The site on this phage tail fiber protein from Bosea sp. Root670 poses a problem of mixed chemistry. It is made mostly of loops, with hydrophobic side chains lying close to charged and polar ones, so a binder has to cover the first kind without stranding the second. The binder here is a nanobody. Structures and outcomes alike come from computation, and no affinity has been measured.

Target sequence: MANLTSYARKKLGDHLVGHAAWTMPSPVYLALFTADPGLSGSFAAEVAGGDYARVNISAALSDADPTSGLIVNSTIITFPTPSASWGVVSHVGLCDAAAAGNLLTRQPLSVARLISSGDPFMLLEGQIQFSFA

Starting nanobody: EVQLVESGGGLVQTGDSLRLSCAASGSLSGNNVMAWFRQAPGKQRELVARVTYDGDTDYADFAKVRFTISRDTAKQTVYLQMSSLRPEDTAVYYCAVYTVSGEYWGQGTQVTVSS

Structure prediction before any mutation:
């Protein structure tokens, strides 16, 4: 709940109680942000330019743990090499599209990272985590 | 403080082999990924190969056949064995270590492959 956006909360909630079906987002993408996108899931602070692109992480995410509900990235996530600075990336978020679309979750990185031009960026196993509890 | 020192670069001829080494001084905690990148003049730095703490490897397409990455976890050292070198492999080769809190970079070692 802490990580879910308003969009995701409503879609999951309505689906769970049988009021409105929600089609599974597929594929899912990871987006980078220079500030918290917030409950509203704003893309205003999403990285732009410098050859930045969201990364399809559908294959990198674990199934939800049957006890805790925890989902983690079970493989390394690698972003395109920046051709210009992406700024200080402080948050990441799960999206339902490669561009535009809806933000489903957001979370802070444990350490904000300055991503300079030419410096490849990757996230290690376990750095992306979320659950529905 | 972690510092990375590359070695093994130099001038070689087409078809030669060369082994790069990179040792981390200081303590690396937790799971980490050690990697080699390269940067040719006028080009962006590009991944050559990476190896996880558990030993899983991943290679750029140009490196899959001719290069082998390995690590010695006890010595905190990563190696890149390069064979069948070509002039296109001429670049500065950089060692990197990625951790959950950030990354460390070496100063680079020059590899020059003459015709």

Numbering is sequential along each chain and follows no antibody scheme. Substitutions are always in the nanobody, and each mutant is built on and compared with the template, the best design so far.

## Mutant 1: Y98S/S101N

Modeling suggests that, upon Y98S/S101N, the binder loses affinity. In the template's CDR3, Tyr98 hydrogen-bonds to the backbone of target Pro120 and rests against Met122, while Ser101 only grazes target Val111 and Arg113. The mutant cannot be placed reliably. Serine is probably too short to do the tyrosine's work, though Asn101 may share the blame.

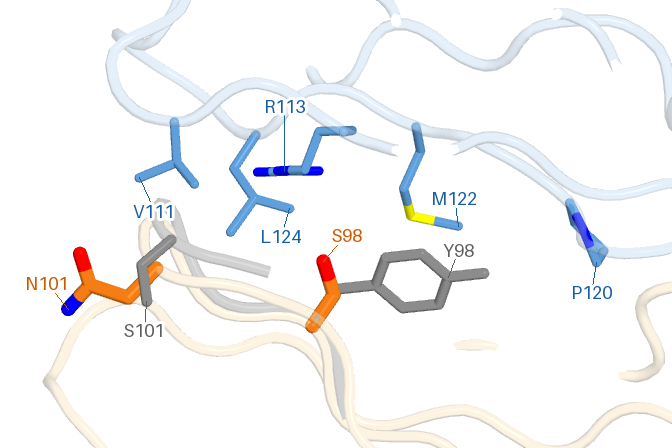
Y98S/S101N laid onto the template's pose near target Val111, Arg113, Pro120 and Met122, with old side chains gray, new ones orange and target residues blue. These views use one predicted model apiece and draw its polar contacts as dashes; the discussion ignores those that don't recur across predictions.

## Mutant 2: V33G/E103M

Introduced into the template, V33G/E103M produces a predicted loss in binding. Val33 in CDR1 lies against target Ile76 and Leu124, and Glu103 in CDR3 forms a salt bridge with target Arg113. Glycine offers no hydrophobic side chain and methionine no charge, so either could explain why the model finds no convincing arrangement.

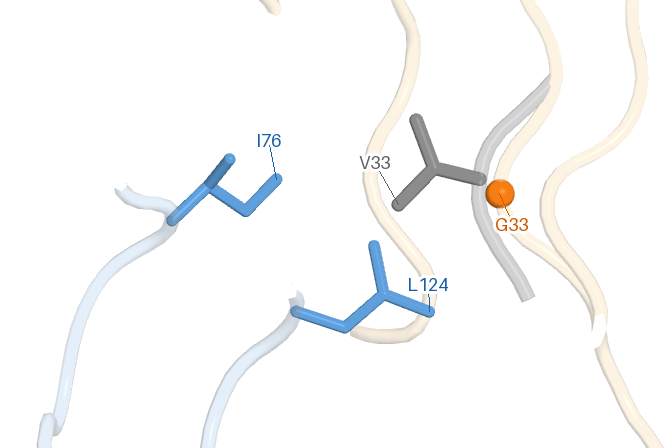
V33G laid onto the template's pose, with target Ile76 and Leu124.

## Mutant 3: T99N/S101G/G102N

Next is T99N/S101G/G102N. Predicted call: reduces binding. All three template residues sit at the fringe of the interface, near target Arg113, so the contacts do not explain the uncertain placement that follows. Moving a glycine within CDR3 may change the loop's preferred shape.

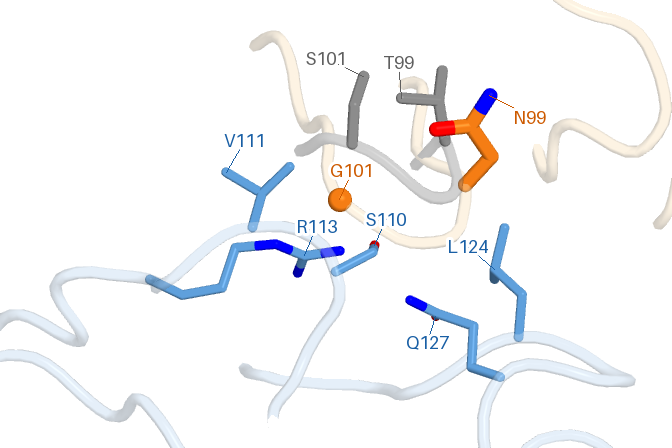
S101G and T99N laid onto the template's pose, with target Val111, Arg113 and Leu124.

## Mutant 4: G102S

With G102S, the modeled binder gains affinity. Gly102 only brushes target Arg113, whereas Ser102 hydrogen-bonds to it through the backbone, and neighboring Ser101 settles against target Val111. Since the new bond does not use the hydroxyl, serine plausibly helps by restricting a flexible loop. G102S enters the template.

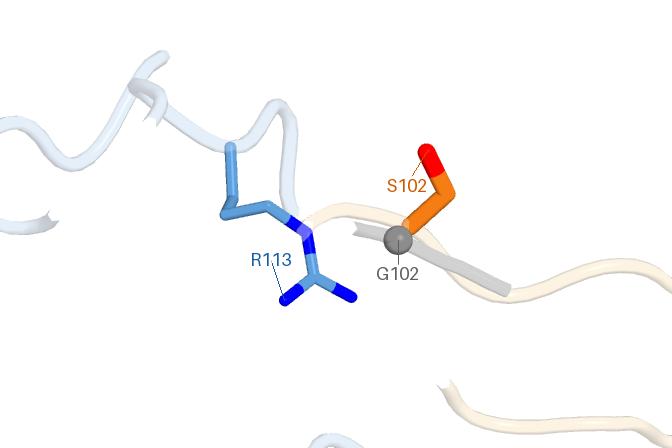
G102S beside target Arg113.

## Mutant 5: N31S/Y98D/V100I

Placed in the template, N31S/Y98D/V100I produces a large predicted loss in binding, with no dependable pose. Asn31 in CDR1 is marginal here, and isoleucine is a modest enlargement of Val100, which sits on target Gln127. The likeliest culprit is Asp98, which puts a short, charged group where a ring covers target Pro120, Phe121 and Met122.

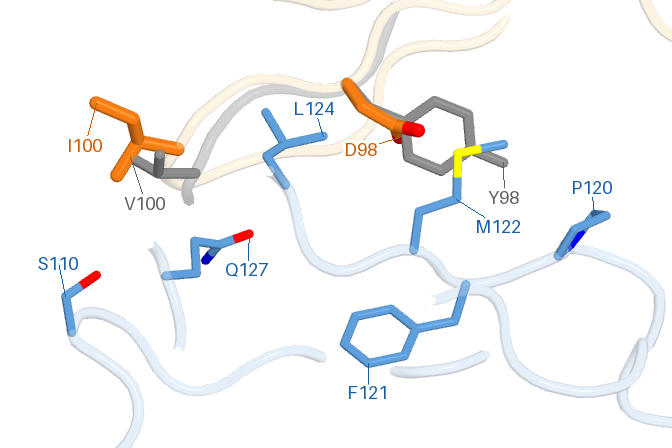
Y98D and V100I laid onto the template's pose, with target Pro120, Phe121, Met122 and Gln127.

## Mutant 6: S101D/E103H

For S101D/E103H, the predicted call is enhanced binding. Asp101 stays against target Val111 and hydrogen-bonds to Ser110, in place of the serine's backbone bond to Arg113. His103 trades the glutamate's salt bridge for hydrogen bonds to both target Arg113 and Asp119. Histidine can donate and accept, which may suit these opposite charges.

In the framework, Phe37 reaches target Met122, Trp105 now hydrogen-bonds to target Asp119, and Arg45 loses its salt bridge to that aspartate. The pair is carried forward, its separate contributions unknown.

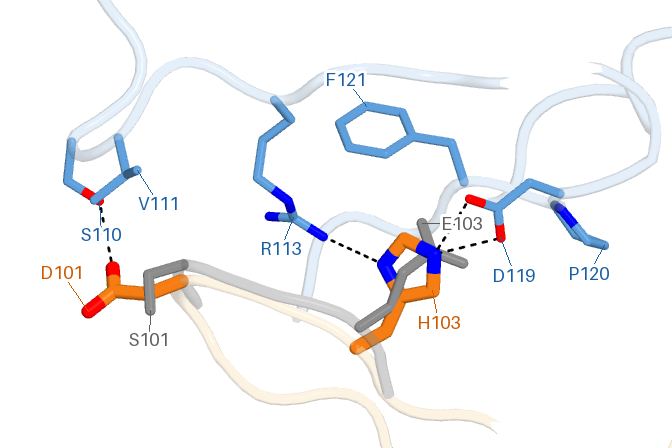
E103H and S101D, with target Ser110, Val111, Arg113 and Asp119.

## Mutant 7: Y98R/D101Y/S102T

Upon Y98R/D101Y/S102T, the binder is predicted to lose much affinity. No trustworthy complex emerges. Arginine brings charge to the ring's place beside target Met122, and tyrosine brings bulk where Asp101 meets target Ser110 and Val111; either could be disruptive. Ser102, by now only lightly touching target Arg113, has little direct contact to lose.

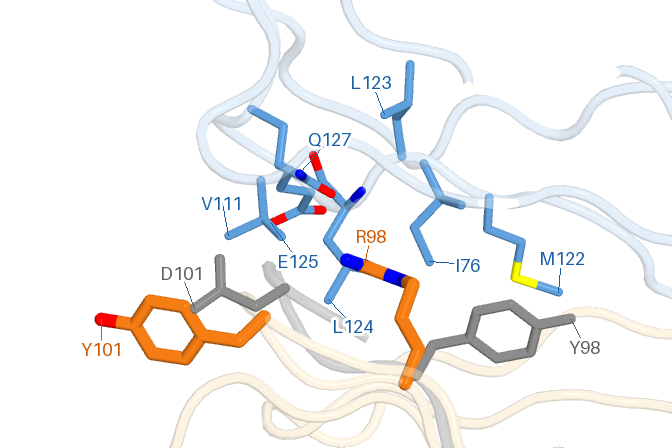
Y98R and D101Y laid onto the template's pose, with target Val111, Met122 and Leu124.

## Mutant 8: Y98D/D101L

Y98D/D101L produces a steep drop in predicted binding and leaves the pose unresolved. Aspartate is unlikely to reach the backbone of target Pro120 or cover Met122 as Tyr98 does, and the leucine side chain cannot hydrogen-bond to target Ser110. Their costs cannot be separated.

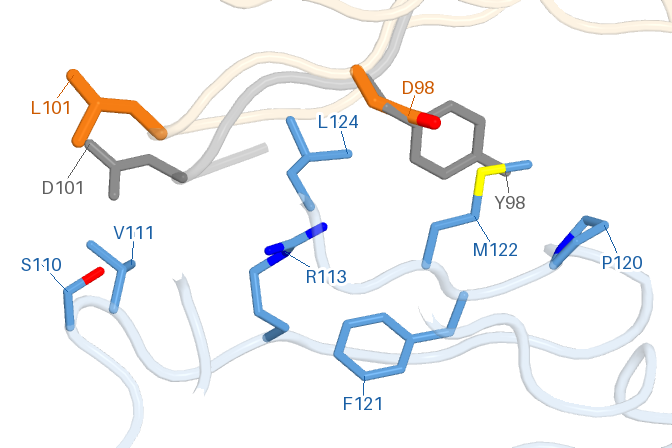
Y98D and D101L laid onto the template's pose, with target Ser110, Val111, Pro120 and Met122.

## Mutant 9: V100H

Now V100H alone. Predicted call: essentially no effect on binding. His100 keeps the valine's contact and backbone hydrogen bond with target Gln127 and also reaches Leu124. Tyr98 touches that leucine too, and Asp101 adds a backbone bond to target Arg113. These additions bring no clear benefit, perhaps because partly burying a polar ring has its own cost. Val100 stays.

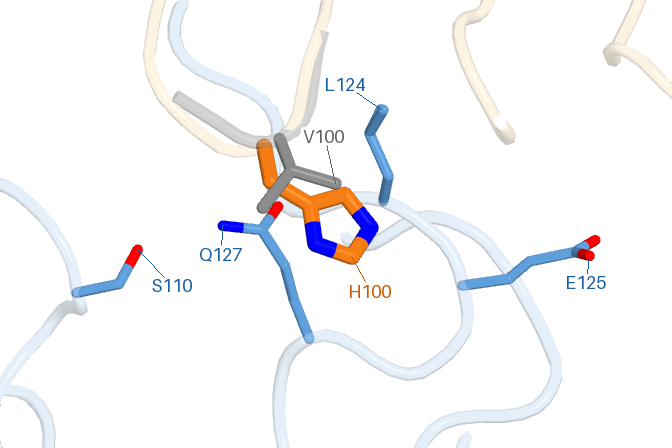
V100H, with target Leu124 and Gln127.

## Mutant 10: N32F/D56S/V100I

Modeling suggests that N32F/D56S/V100I raises affinity. Ile100 preserves the backbone bond to target Gln127 and extends onto Leu124 with purely nonpolar surface, the most visible candidate for the gain. Position 32 in CDR1 only skims that leucine before and after, and position 56 in CDR2 has no lasting contact, though either may act indirectly. The binder's Arg50 slips off target Met122. All three substitutions join the template.

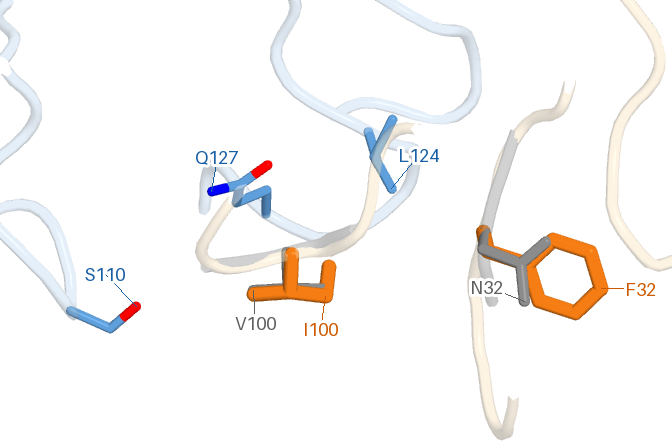
V100I and N32F, with target Leu124 and Gln127.

## Mutant 11: R50D/I100F/S102Q

In the new template, R50D/I100F/S102Q causes a large loss in predicted binding, and the model cannot settle on a pose. Arg50 in CDR2 leans on target Ile76 and hydrogen-bonds to Thr78; aspartate shortens it and reverses its charge. Phenylalanine may fit poorly against target Leu124 and Gln127, while Gln102 enlarges a peripheral residue. No single cause stands out.

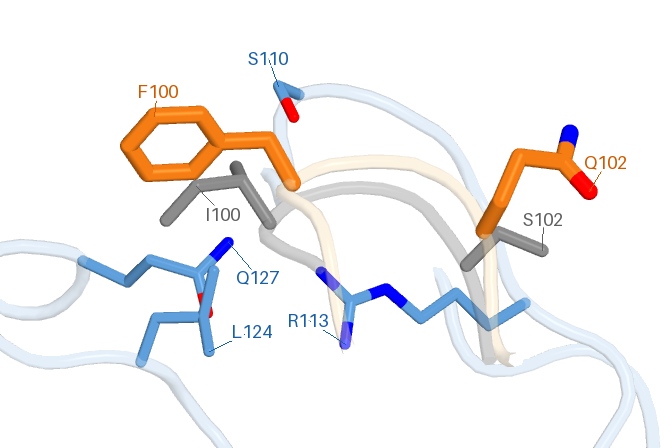
I100F and S102Q, with target Arg113, Leu124 and Gln127.

## Mutant 12: R50S/T99E

The predicted call for R50S/T99E: enhances binding. Ser50 gives up the hydrogen bond to target Thr78 and hardly reaches Ile76, and Glu99, like the threonine, only skims target Leu124. The new contacts lie elsewhere: Val33 meets target Met122, and Asp101 makes a backbone bond to target Arg113. Removing a long side chain may let the binder seat differently, but Glu99 could equally matter. Both are kept.

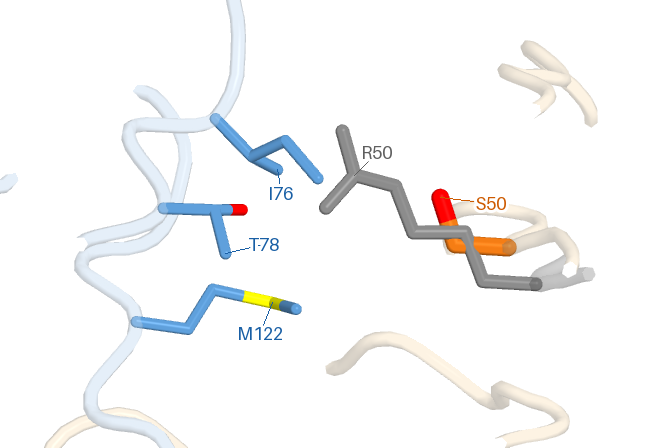
R50S, with target Ile76, Thr78 and Met122.

## Mutant 13: N31F/E99M

Upon N31F/E99M, modeled affinity falls sharply. In this template, Asn31 lies against target Leu124 and hydrogen-bonds to the backbone of Glu125. Phe31 cannot make that bond and has only glancing contact with either residue. Met99 remains as peripheral as the glutamate. Added hydrophobicity apparently fails to replace a well-placed amide, although an indirect cost at 99 is possible.

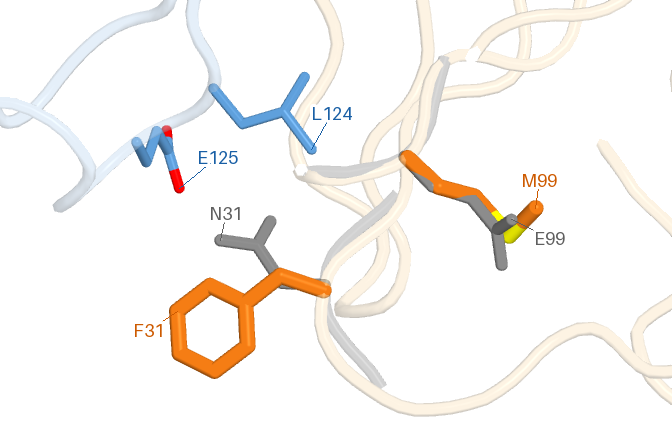
N31F and E99M, with target Leu124 and Glu125.

## Mutant 14: Y53R/Y98M

Introduced into the template, Y53R/Y98M produces a large predicted loss in binding, without a credible pose. Tyr53 in CDR2 makes no persistent target contact, so suspicion falls on Met98. Methionine is hydrophobic but lacks both the flat ring and the hydroxyl, suggesting that nonpolar bulk alone is insufficient beside target Pro120 and Met122.

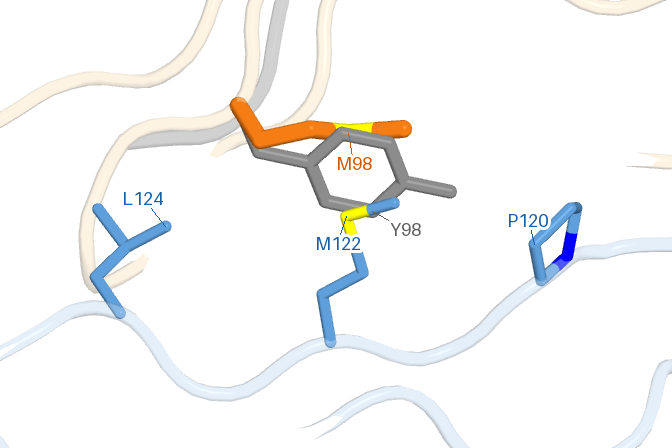
Y98M, with target Pro120, Met122 and Leu124.

## Mutant 15: F32L/D101I

Next is F32L/D101I. Predicted call: greatly reduces binding. The mutant's placement is uncertain. Isoleucine cannot reproduce the Asp101 hydrogen bond to target Ser110, and its branched bulk may disturb the backbone bond to Arg113. Phe32 has little contact with the target but could be supporting the binder's own loops.

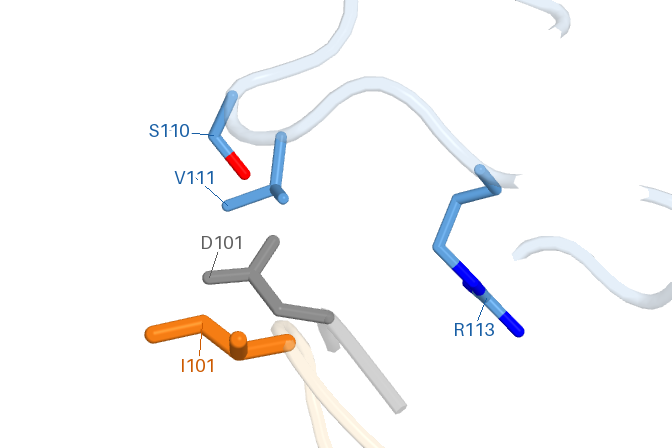
D101I, with target Ser110, Val111 and Arg113.

## Mutant 16: D101A/S102D

Modeling suggests that, with D101A/S102D, the binder retains about the same affinity. Ala101 still touches target Val111 but loses the hydrogen bonds to Ser110 and Arg113, while Asp102 only brushes that arginine, as the serine does. Either those bonds are dispensable, or the relocated negative charge compensates through longer-range attraction to the arginine. The template is unchanged.

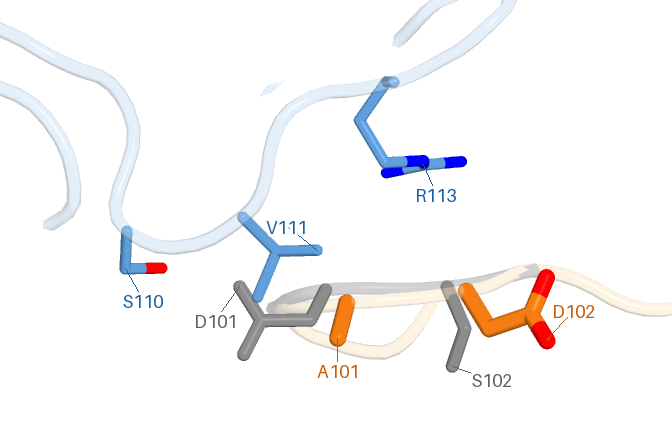
D101A and S102D, with target Ser110, Val111 and Arg113.

## Mutant 17: N31K/D101T

N31K/D101T produces a loss in predicted binding. Lys31 hovers near target Leu124, Glu125 and Gly126, losing the asparagine's hydrogen bond and forming no salt bridge. Thr101 keeps the contact with target Val111 and the backbone bond to Arg113, but not the bond to Ser110. Since the Ala101 mutant manages without that bond, position 31 is the likelier cause, though the loop also loses a negative charge here.

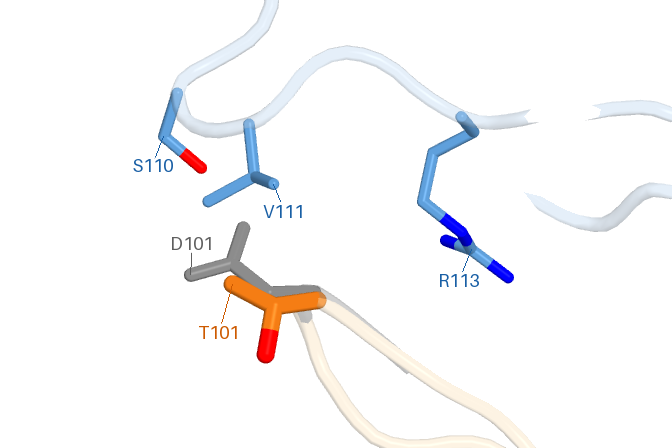
D101T, with target Ser110, Val111 and Arg113.

## Mutant 18: E99T/S102G

For E99T/S102G, the predicted call is greatly reduced binding. Both positions return to their starting residues, and both are peripheral before and after. Yet Ile100, between them, loses its contact with target Leu124 and its backbone bond to Gln127, and Val33 shifts from target Met122 to Ile76. This points to a change in CDR3 shape, consistent with G102S alone, though Thr99 may contribute.

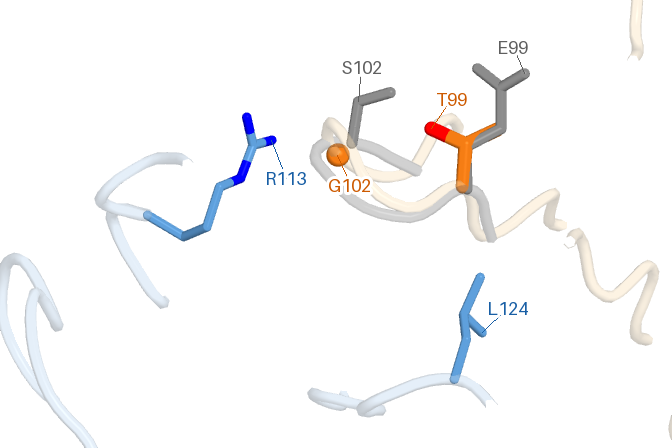
E99T and S102G, with target Arg113 and Leu124.

## The resulting design

The best design is mutant 12, which carries N32F/R50S/D56S/T99E/V100I/S101D/G102S/E103H. It is predicted to bind far better than the starting nanobody, with moderate confidence in the modeled interface.

Final nanobody: EVQLVESGGGLVQTGDSLRLSCAASGSLSGNFVMAWFRQAPGKQRELVASVTYDGSTDYADFAKVRFTISRDTAKQTVYLQMSSLRPEDTAVYYCAVYEIDSHYWGQGTQVTVSS

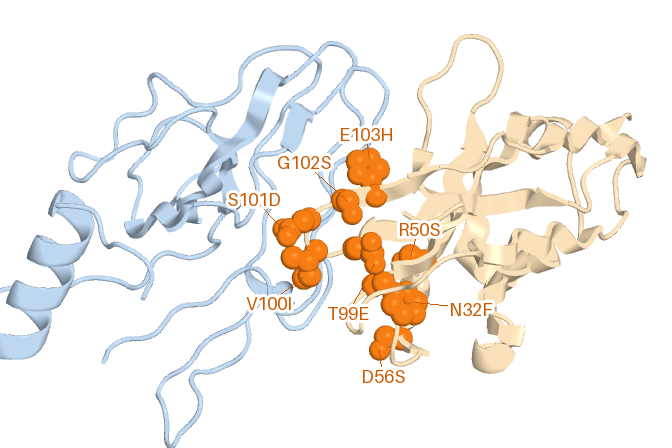
The whole final complex, with the target pale blue, the binder pale orange and side chains that differ from the start as orange spheres.

## What this target wants

The predictions favor hydrophobic cover over target Pro120, Met122 and Leu124, supplied by the binder's Val33, Phe37, Tyr98, Ile100 and Trp105. Tyrosine looks especially important at 98, pairing a ring with a hydrogen bond to the target's backbone. Every mutant replacing it fares worse, although none changes it alone. Position 100 suits a medium aliphatic residue that keeps the backbone bond to target Gln127, and it tolerates histidine.

Around that core, the predictions favor polar partners: Asn31 for the backbone of target Glu125, His103 for target Arg113 and Asp119, and a small residue at 101, preferably with aspartate there or at 102. Serine is preferred to glycine at 102, the only gain traced to a single substitution. Position 50 can be small, with Ser50 favored in combination with Glu99. Framework Gln44 and Arg45 extend the interface to target Thr81 and Ser83, while the binder's Asp54 sits near the like charge of target Glu125; these positions are untested.

The predictions, mostly from combined substitutions, argue against replacing Tyr98 or Asn31, putting bulky hydrophobic residues at 101, and introducing glycine at 33 or 102.